The binder covers a patch of a bacterial RiboL-PSP-HEPN domain-containing protein built from helices and their connecting loops, where aromatic and aliphatic side chains lie among charged ones. All outcomes here are predictions drawn from computed models of the two proteins together, and neither structures nor binding have been measured.

Target sequence: MKKDYSERSDLEKIKSNWNKVNGLYERKEWSTVILRASTSVELSANLVIRNELQNNKNNDSDFVSHLLIWANGIRGKFDKLLIPIFKGSDFEKELKKLNTKAQNINQERNSIAHSGQFKEKSTAEKIIKESQLIIETLIKQYHKDFELKKILEK

Starting binder: QDDDDDDNDDDDDIDEDIEFIRNIVVYIKKYGPGYKDFFKDMLKDFVKDNPELKKEFERLLNK

Co-folded model of the target and the binder:
């Protein structure tokens, strides 16, 4: 028996992770901000992929969970799942624009995780802005009123 | 069955892509034609510009 996907738990995880990004930014932990913001983007991609594949295409939840592992990271989820899922729709064009920002976030995250590079405030602020745009654009497909906490004043 | 593939160039992205294809083909075969049209079409697009991936996809579908 297939289980329908309930997004509430994942929405709470996205909001919880974003609150942690805010706390890290206030503590001036620039590299950790980038890591946590990238996690929030990935969780948002997971939410959309599960809604589309489980609820809209009625696929098995265990299979979709394995797809999310196999299409690993922000880059994998955009290229292998999100863009193909929305192929031919108006949203595909928007996803391709977001994908450029997603690739930048993924690249910054990898440079921290794999080479231990220090990141500066300006990079962390750019990643916060790009992450918030991606997350809100993705989640607003299902929740028009969704907004993340504003971390940056301008 | 699942790991006797040895197209082992130094490209880690190719190995991940082959594993992605393999796992989806297993799913397609398990659930039959009604489930597989989306994933089959998705994989066709995924592999269309990479002859190595396309060859592996067609090999797995024919097993």
């Amino acid at each position: 028996m297939k289980k329908d996907y309930s997004e509430r738990s994942d929405l709470e995880k996205i909001k919880s992770n974003w609150n942690k990004v805010n706390g890290l930014y206030e503590r001036k932990e620039w590299s950790t901000v980038i890591l946590r913001a990238s996690t929030s983007v990935e969780l948002s991609a997971n939410l959309v992929i599960r809604n589309e594949l489980q609820n809209n295409k009625n696929n098995d939840s265990d299979f979709v969970s394995h797809l999310l592992i196999w299409a690993n990271g922000i880059r994998g989820k955009f290229d292998k799942l999100l863009i193909p899922i929305f192929k031919g729709s108006d949203f595909e064009k928007e996803l391709k624009k977001l994908n450029t920002k997603a690739q930048n976030i993924n690249q910054e995250r990898n440079s921290i995780a794999h080479s231990g590079q220090f990141k500066e405030k300006s990079t962390a602020e750019k990643i916060i802005k790009e992450s918030q745009l991606i997350i809100e654009t993705l989640i607003k497909q299902y929740h028009k009123d969704f907004e993340l906490k504003k971390i940056l004043e301008k | 069955q699942d790991d006797d593939d040895d197209d082992n160039d130094d490209d880690d992205d190719i190995d991940e892509d082959i594993e992605f294809i393999r796992n989806i083909v297993v799913y397609i075969k398990k659930y039959g034609p009604g489930y597989k049209d989306f994933f089959k079409d998705m994989l066709k697009d995924f592999v269309k510009d990479n002859p190595e991936l396309k060859k592996e996809f067609e090999r797995l579908l024919n097993k």

This 63-residue minibinder is the first lead, although it has no reliably modelled pose on the target. Each candidate mutates the current lead and is compared with it.

## Position 39

What does F39I do in the binder's second helix?

Result: It is predicted to strengthen binding, and becomes the current lead. The complex now has a credible pose, with I39 against target F63. The smaller, branched side chain may fit better, though the old ring's contacts are unknown.

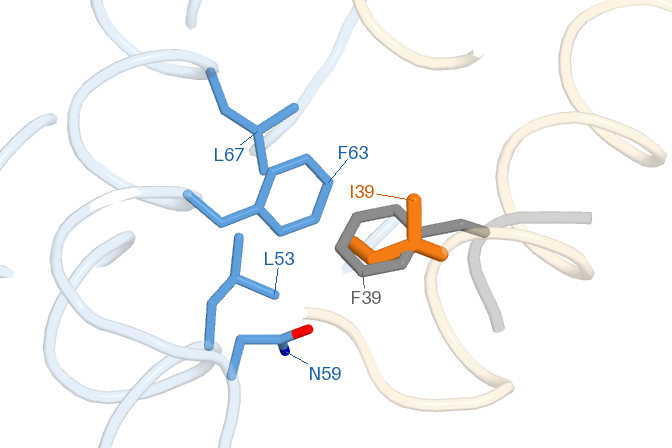
F39I near target L53, N59, F63 and L67, with the old side chain gray, the new one orange and target residues blue. Only one of the repeated predictions is pictured each time, with dashes for its possible hydrogen bonds; a bond that most other predictions lack is treated as absent in the text.

## Position 24

Can I24F put a ring in the first helix?

Result: Predicted binding is sharply reduced. I24 nestles against target F63, L67 and W70, while the variant cannot be placed reliably. A rigid ring may be too bulky here.

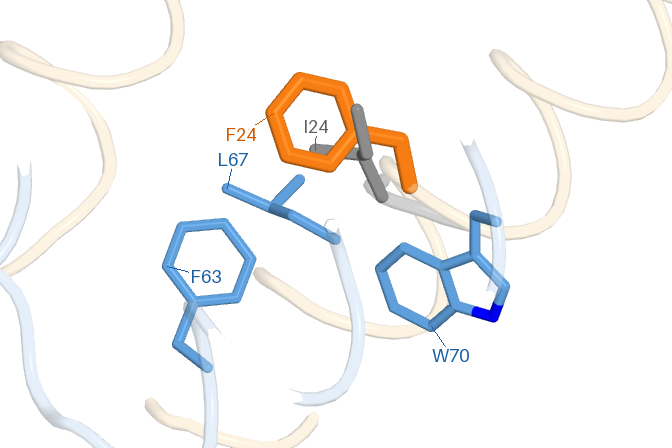
I24F, overlaid on the lead's pose, near target F63, L67 and W70.

## Threonine at 24

How about the smaller I24T?

Result: This is expected to hurt badly, and the pose becomes uncertain. Threonine keeps the branching but loses carbon and adds a hydroxyl, probably a poor match for greasy target F63, L67 and W70.

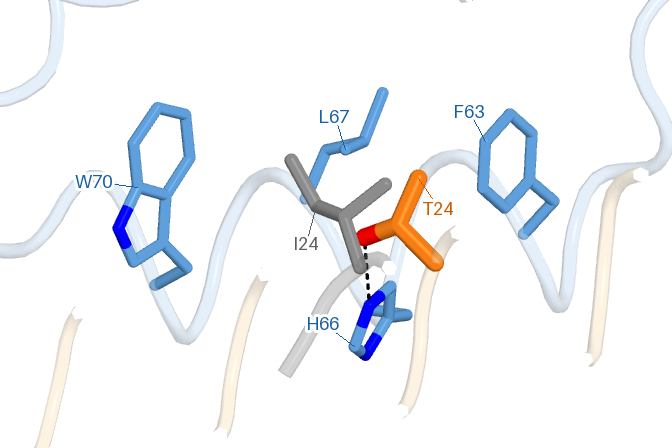
I24T near target F63, H66, L67 and W70.

## Position 23

Does the extra methylene of N23Q matter?

Result: The candidate ranks far worse. N23 rests on target W70, and with glutamine no dependable pose emerges. That contact alone does not explain so large an effect.

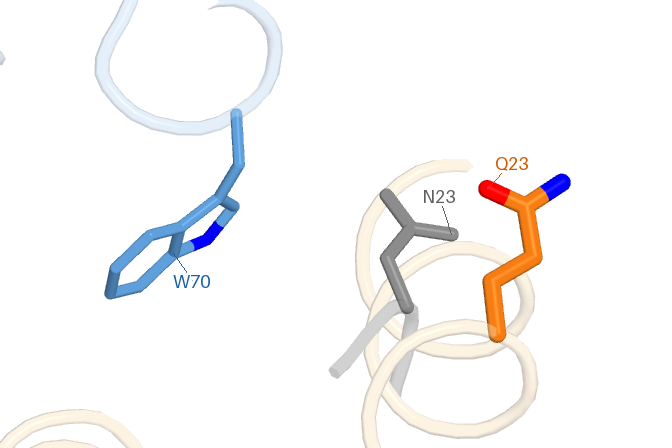
N23Q beside target W70.

## Position 17

What happens when D17E lengthens an acid in the first helix?

Result: It is predicted to weaken binding greatly. D17 forms a salt bridge with target K80, whereas the variant's placement is unclear. The charge is unchanged, so reach or geometry may matter.

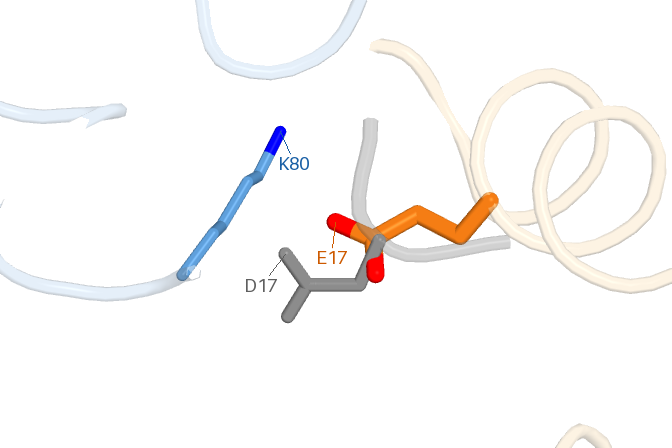
D17E beside target K80.

## Positions 24 and 38

How does I24P/F38M, with a mutation in each helix, fare?

Result: The pair is predicted to be very damaging, and yields no trustworthy pose. Proline could disrupt the helix where I24 meets target F63, L67 and W70. Methionine replaces a ring lying against target L53, K57 and I85. Either could be responsible.

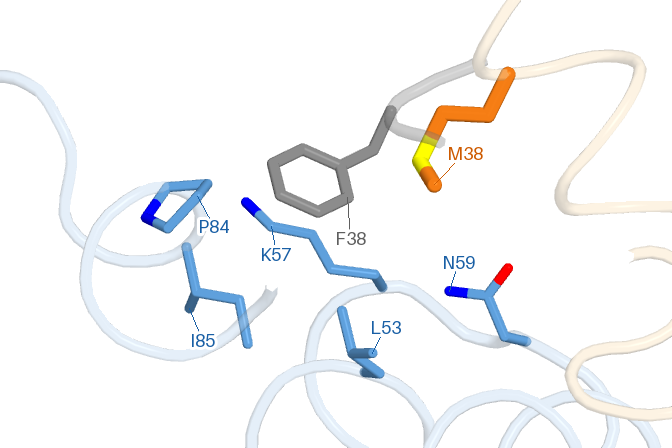
F38M, overlaid on the lead's pose, near target L53, K57, N59, P84 and I85.

## Positions 8 and 38

What about N8D/F38I?

Result: Predicted binding falls steeply, with no settled pose. N8, in a binder loop, has no lasting target contact. That casts suspicion on losing the F38 ring from target L53, K57 and I85, although the mutations are not separated.

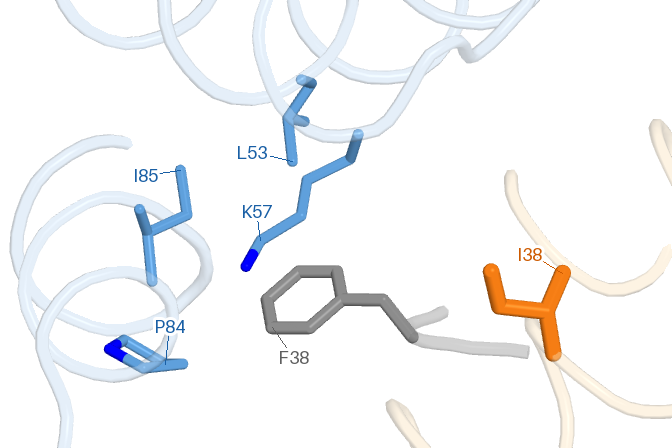
F38I, overlaid on the lead's pose, near target L53, K57, P84 and I85.

## Positions 5 and 45

What comes of removing acids with D5N/D45R?

Result: The candidate ranks worse, and its pose is uncertain. D5 sits in a loop with no consistent target partner, but D45, in the second helix, makes a salt bridge with target K87. Arginine could turn that attraction into repulsion, though D5N may also contribute.

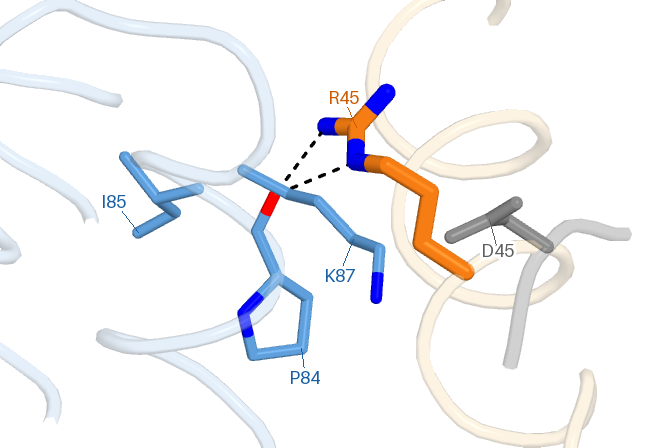
D45R near target P84, I85 and K87.

## Valine at 39

Does trimming the side chain with I39V make a difference?

Result: It is expected to hurt. I39 touches target F63, and valine leaves the placement in doubt. With phenylalanine also ranking lower, isoleucine's intermediate size seems to suit this spot.

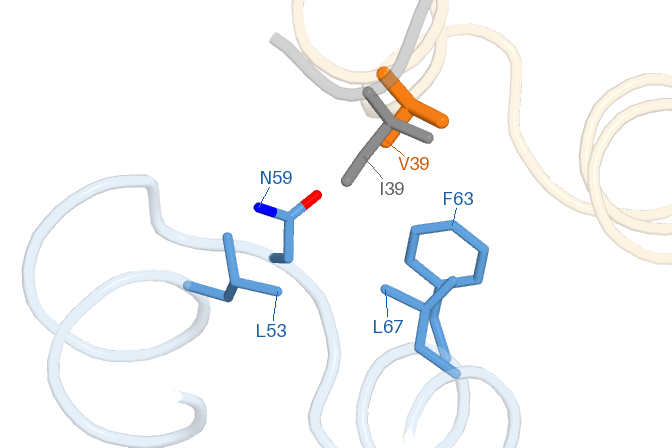
I39V near target L53, N59, F63 and L67.

## Position 20

Can F20D introduce an acid into the first helix?

Result: Predicted binding is greatly reduced, and no clear pose remains. F20 spreads across target W70, A71 and K80. Aspartate might pair with the lysine, but probably cannot replace that broad nonpolar surface.

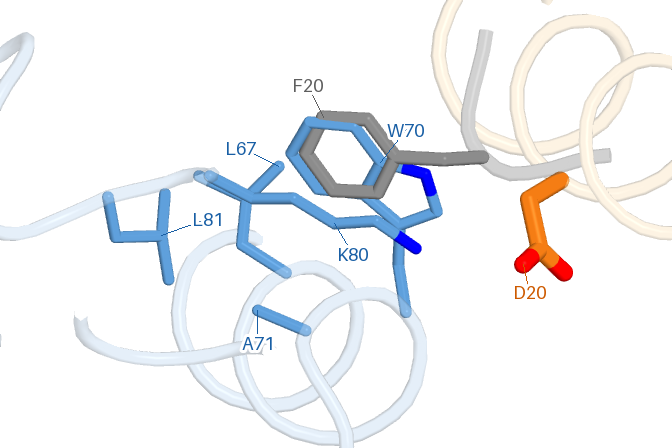
F20D near target L67, W70, A71, K80 and L81.

## Position 27

What does Y27M do further along that helix?

Result: It is predicted to weaken binding. Y27 lies among the rings of target F63, H66 and W70. Methionine, which gives no reliable pose, is hydrophobic but lacks the flat face these neighbours appear to favor.

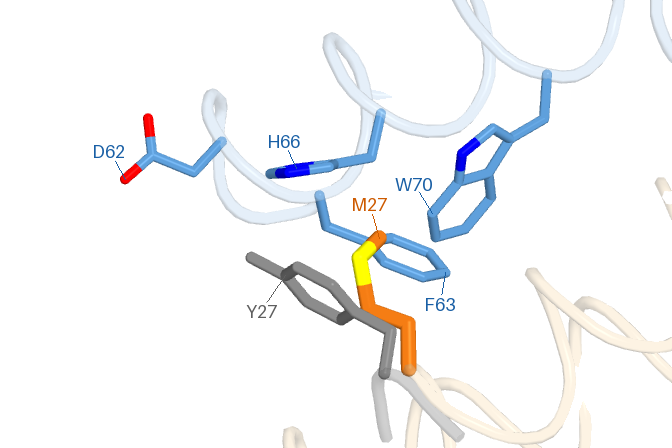
Y27M near target D62, F63, H66 and W70.

## Glutamate at 20

How does a longer acid, F20E, compare?

Result: It ranks far below the current lead, without a dependable pose. As with aspartate, the likely cost is trading the ring on target W70, A71 and K80 for a charge that prefers water.

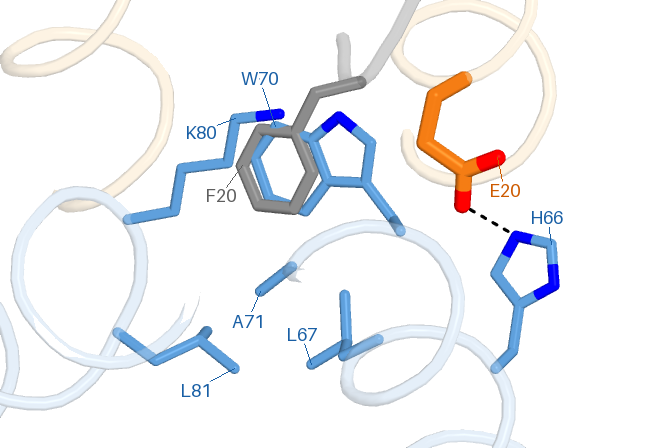
F20E near target H66, L67, W70, A71, K80 and L81.

## Positions 6 and 27

What is the effect of D6S/Y27V?

Result: Predicted binding is reduced and the pose unresolved. Loop residue D6 has no regular target contact. Valine is probably too short to span target F63, H66 and W70 as Y27 does, but its share of the loss is unknown.

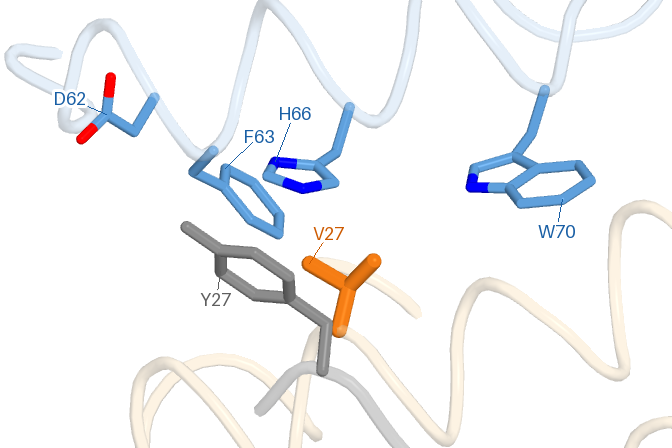
Y27V near target D62, F63, H66 and W70.

## Glutamate at 27

Can the same position take a charge, as in Y27E?

Result: This is predicted to be damaging, with uncertain placement. Every replacement tried here removes the ring beside target F63, H66 and W70, which suggests that aromatic shape matters beyond simple greasiness.

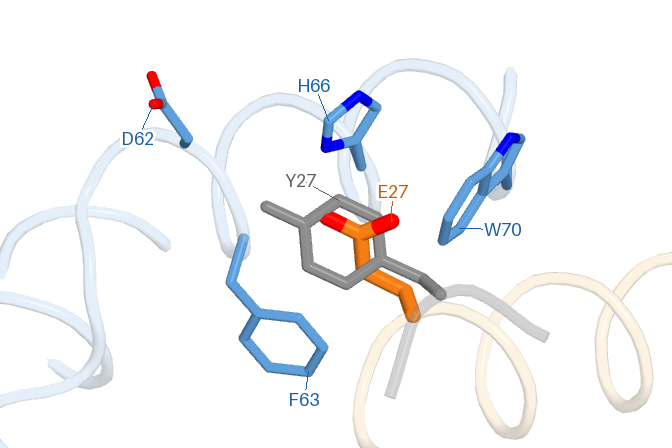
Y27E near target D62, F63, H66 and W70.

## Positions 5 and 20

How do the conservative swaps D5E/F20Y fare?

Result: They are expected to hurt, and give no firm pose. D5 has no stable contact to lose. Tyrosine keeps a ring for target W70, A71 and K80, perhaps explaining a milder drop than with the acids. Its hydroxyl may fit poorly, though D5E could also matter.

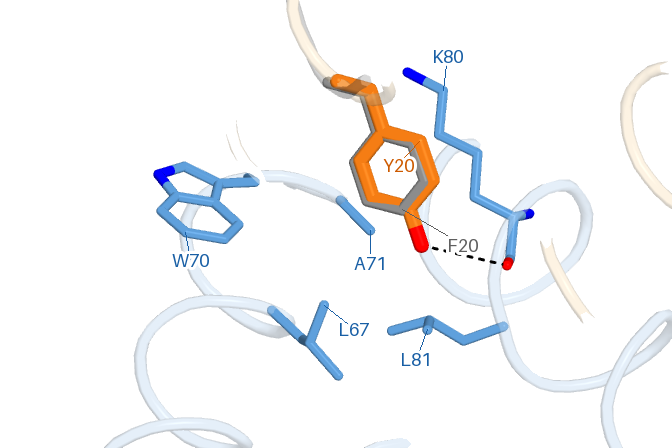
F20Y near target L67, W70, A71, K80 and L81.

## Position 35

What does Y35N do in the loop between the binder's helices?

Result: It is predicted to strengthen binding greatly, and becomes the current lead. Y35 lay against target F63, whereas N35 touches target N58 and hydrogen-bonds to its backbone. A small amide seems well suited to this target loop.

Other contacts shift too. Binder K36 now meets target F63 and forms a salt bridge with target D60, while I39 reaches target L53. Binder D45 loses its packing against target K87.

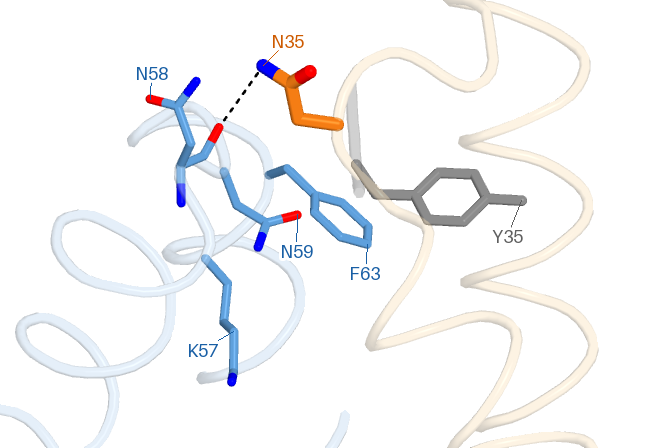
Y35N near target K57, N58, N59 and F63.

## Positions 13 and 24

What happens when D13Y/I24F adds rings to the first helix?

Result: The candidate ranks far worse. D13's salt bridge with target R75 gives way to tyrosine packing. I24, touching target L67 and W70 in this lead, becomes a ring against F63 and W70. Binder D17 gains a salt bridge with R75 and packing on K80, and F20 reaches L67.

These new contacts evidently do not compensate. I24F ranked far worse alone, so it may well contribute, while the effect of D13Y is unresolved.

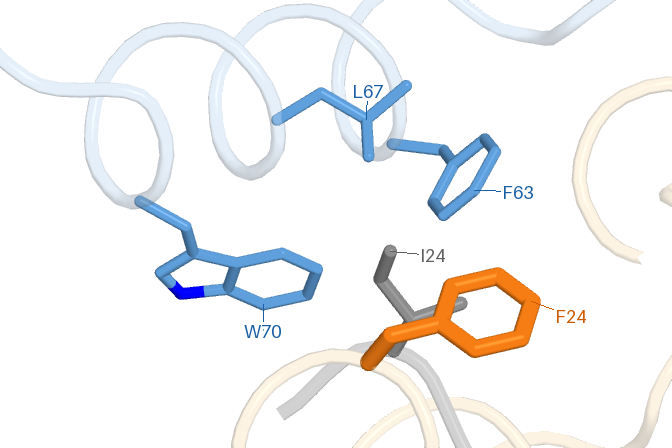
I24F near target F63, L67 and W70.

## Positions 34 and 38

What does G34K/F38Y bring to the loop and second helix?

Result: Predicted binding is improved, making this the current lead. G34 had no persistent contact. K34 lies against target D60, forms a salt bridge with it, and makes backbone hydrogen bonds to target N59 and D60. Y38 keeps a ring on target L53 and K57 but no longer touches I85.

Binder I28 and P33 now meet target F63, and N35 gains a backbone hydrogen bond to target N59, while K36 loses its contacts with D60 and F63. Closer pairing of the loops plausibly helps, but neither mutation can be credited alone.

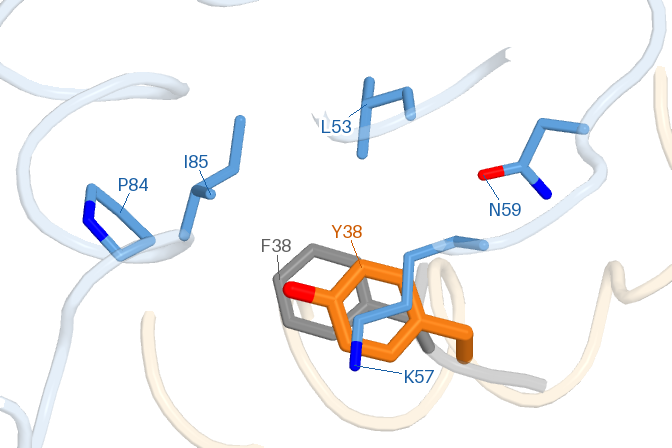
F38Y near target L53, K57, N59, P84 and I85.

## What this target wants

The best design carries G34K/Y35N/F38Y/F39I. It ranks far better than the start, and its interface is modelled with confidence.

Final binder: QDDDDDDNDDDDDIDEDIEFIRNIVVYIKKYGPKNKDYIKDMLKDFVKDNPELKKEFERLLNK

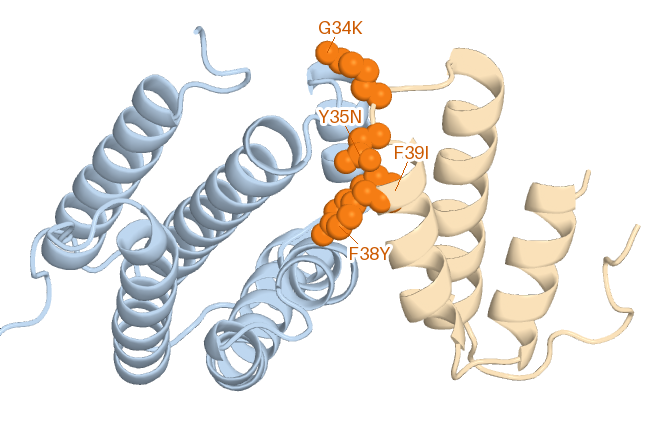
The final complex, with the target pale blue, the binder pale orange and side chains that differ from the start as orange spheres.

The predictions favor a closely fitted hydrophobic core. On the binder's first helix, that means phenylalanine at 20, isoleucine at 24 and an aromatic ring at 27, together covering target F63, H66, L67, W70 and A71, with N23 also on W70. On the second, they favor isoleucine at 39 against target L53, N59 and F63, and a ring at 38 against L53 and K57. Binder M42 and F46 extend the packing to target K80, L81 and I85, but were never varied.

In the loop, the models prefer asparagine at 35, which in the final design hydrogen-bonds to target K57 and N59 through backbone atoms. The best design also places lysine at 34 opposite target D60. Binder acids answer the target's positive charges: D13 and E16 pair with R75, D17 with K80, and D45 with K87. Binder K48 sits near K87 too, a possible repulsion that remains untested.

The predictions argue against acids at 20, larger or more polar residues at 24, losing the ring at 27 and, less certainly, losing the ring at 38 or reversing the charge at 45. Even one methylene, added at 17 or 23 or removed at 39, is expected to weaken binding.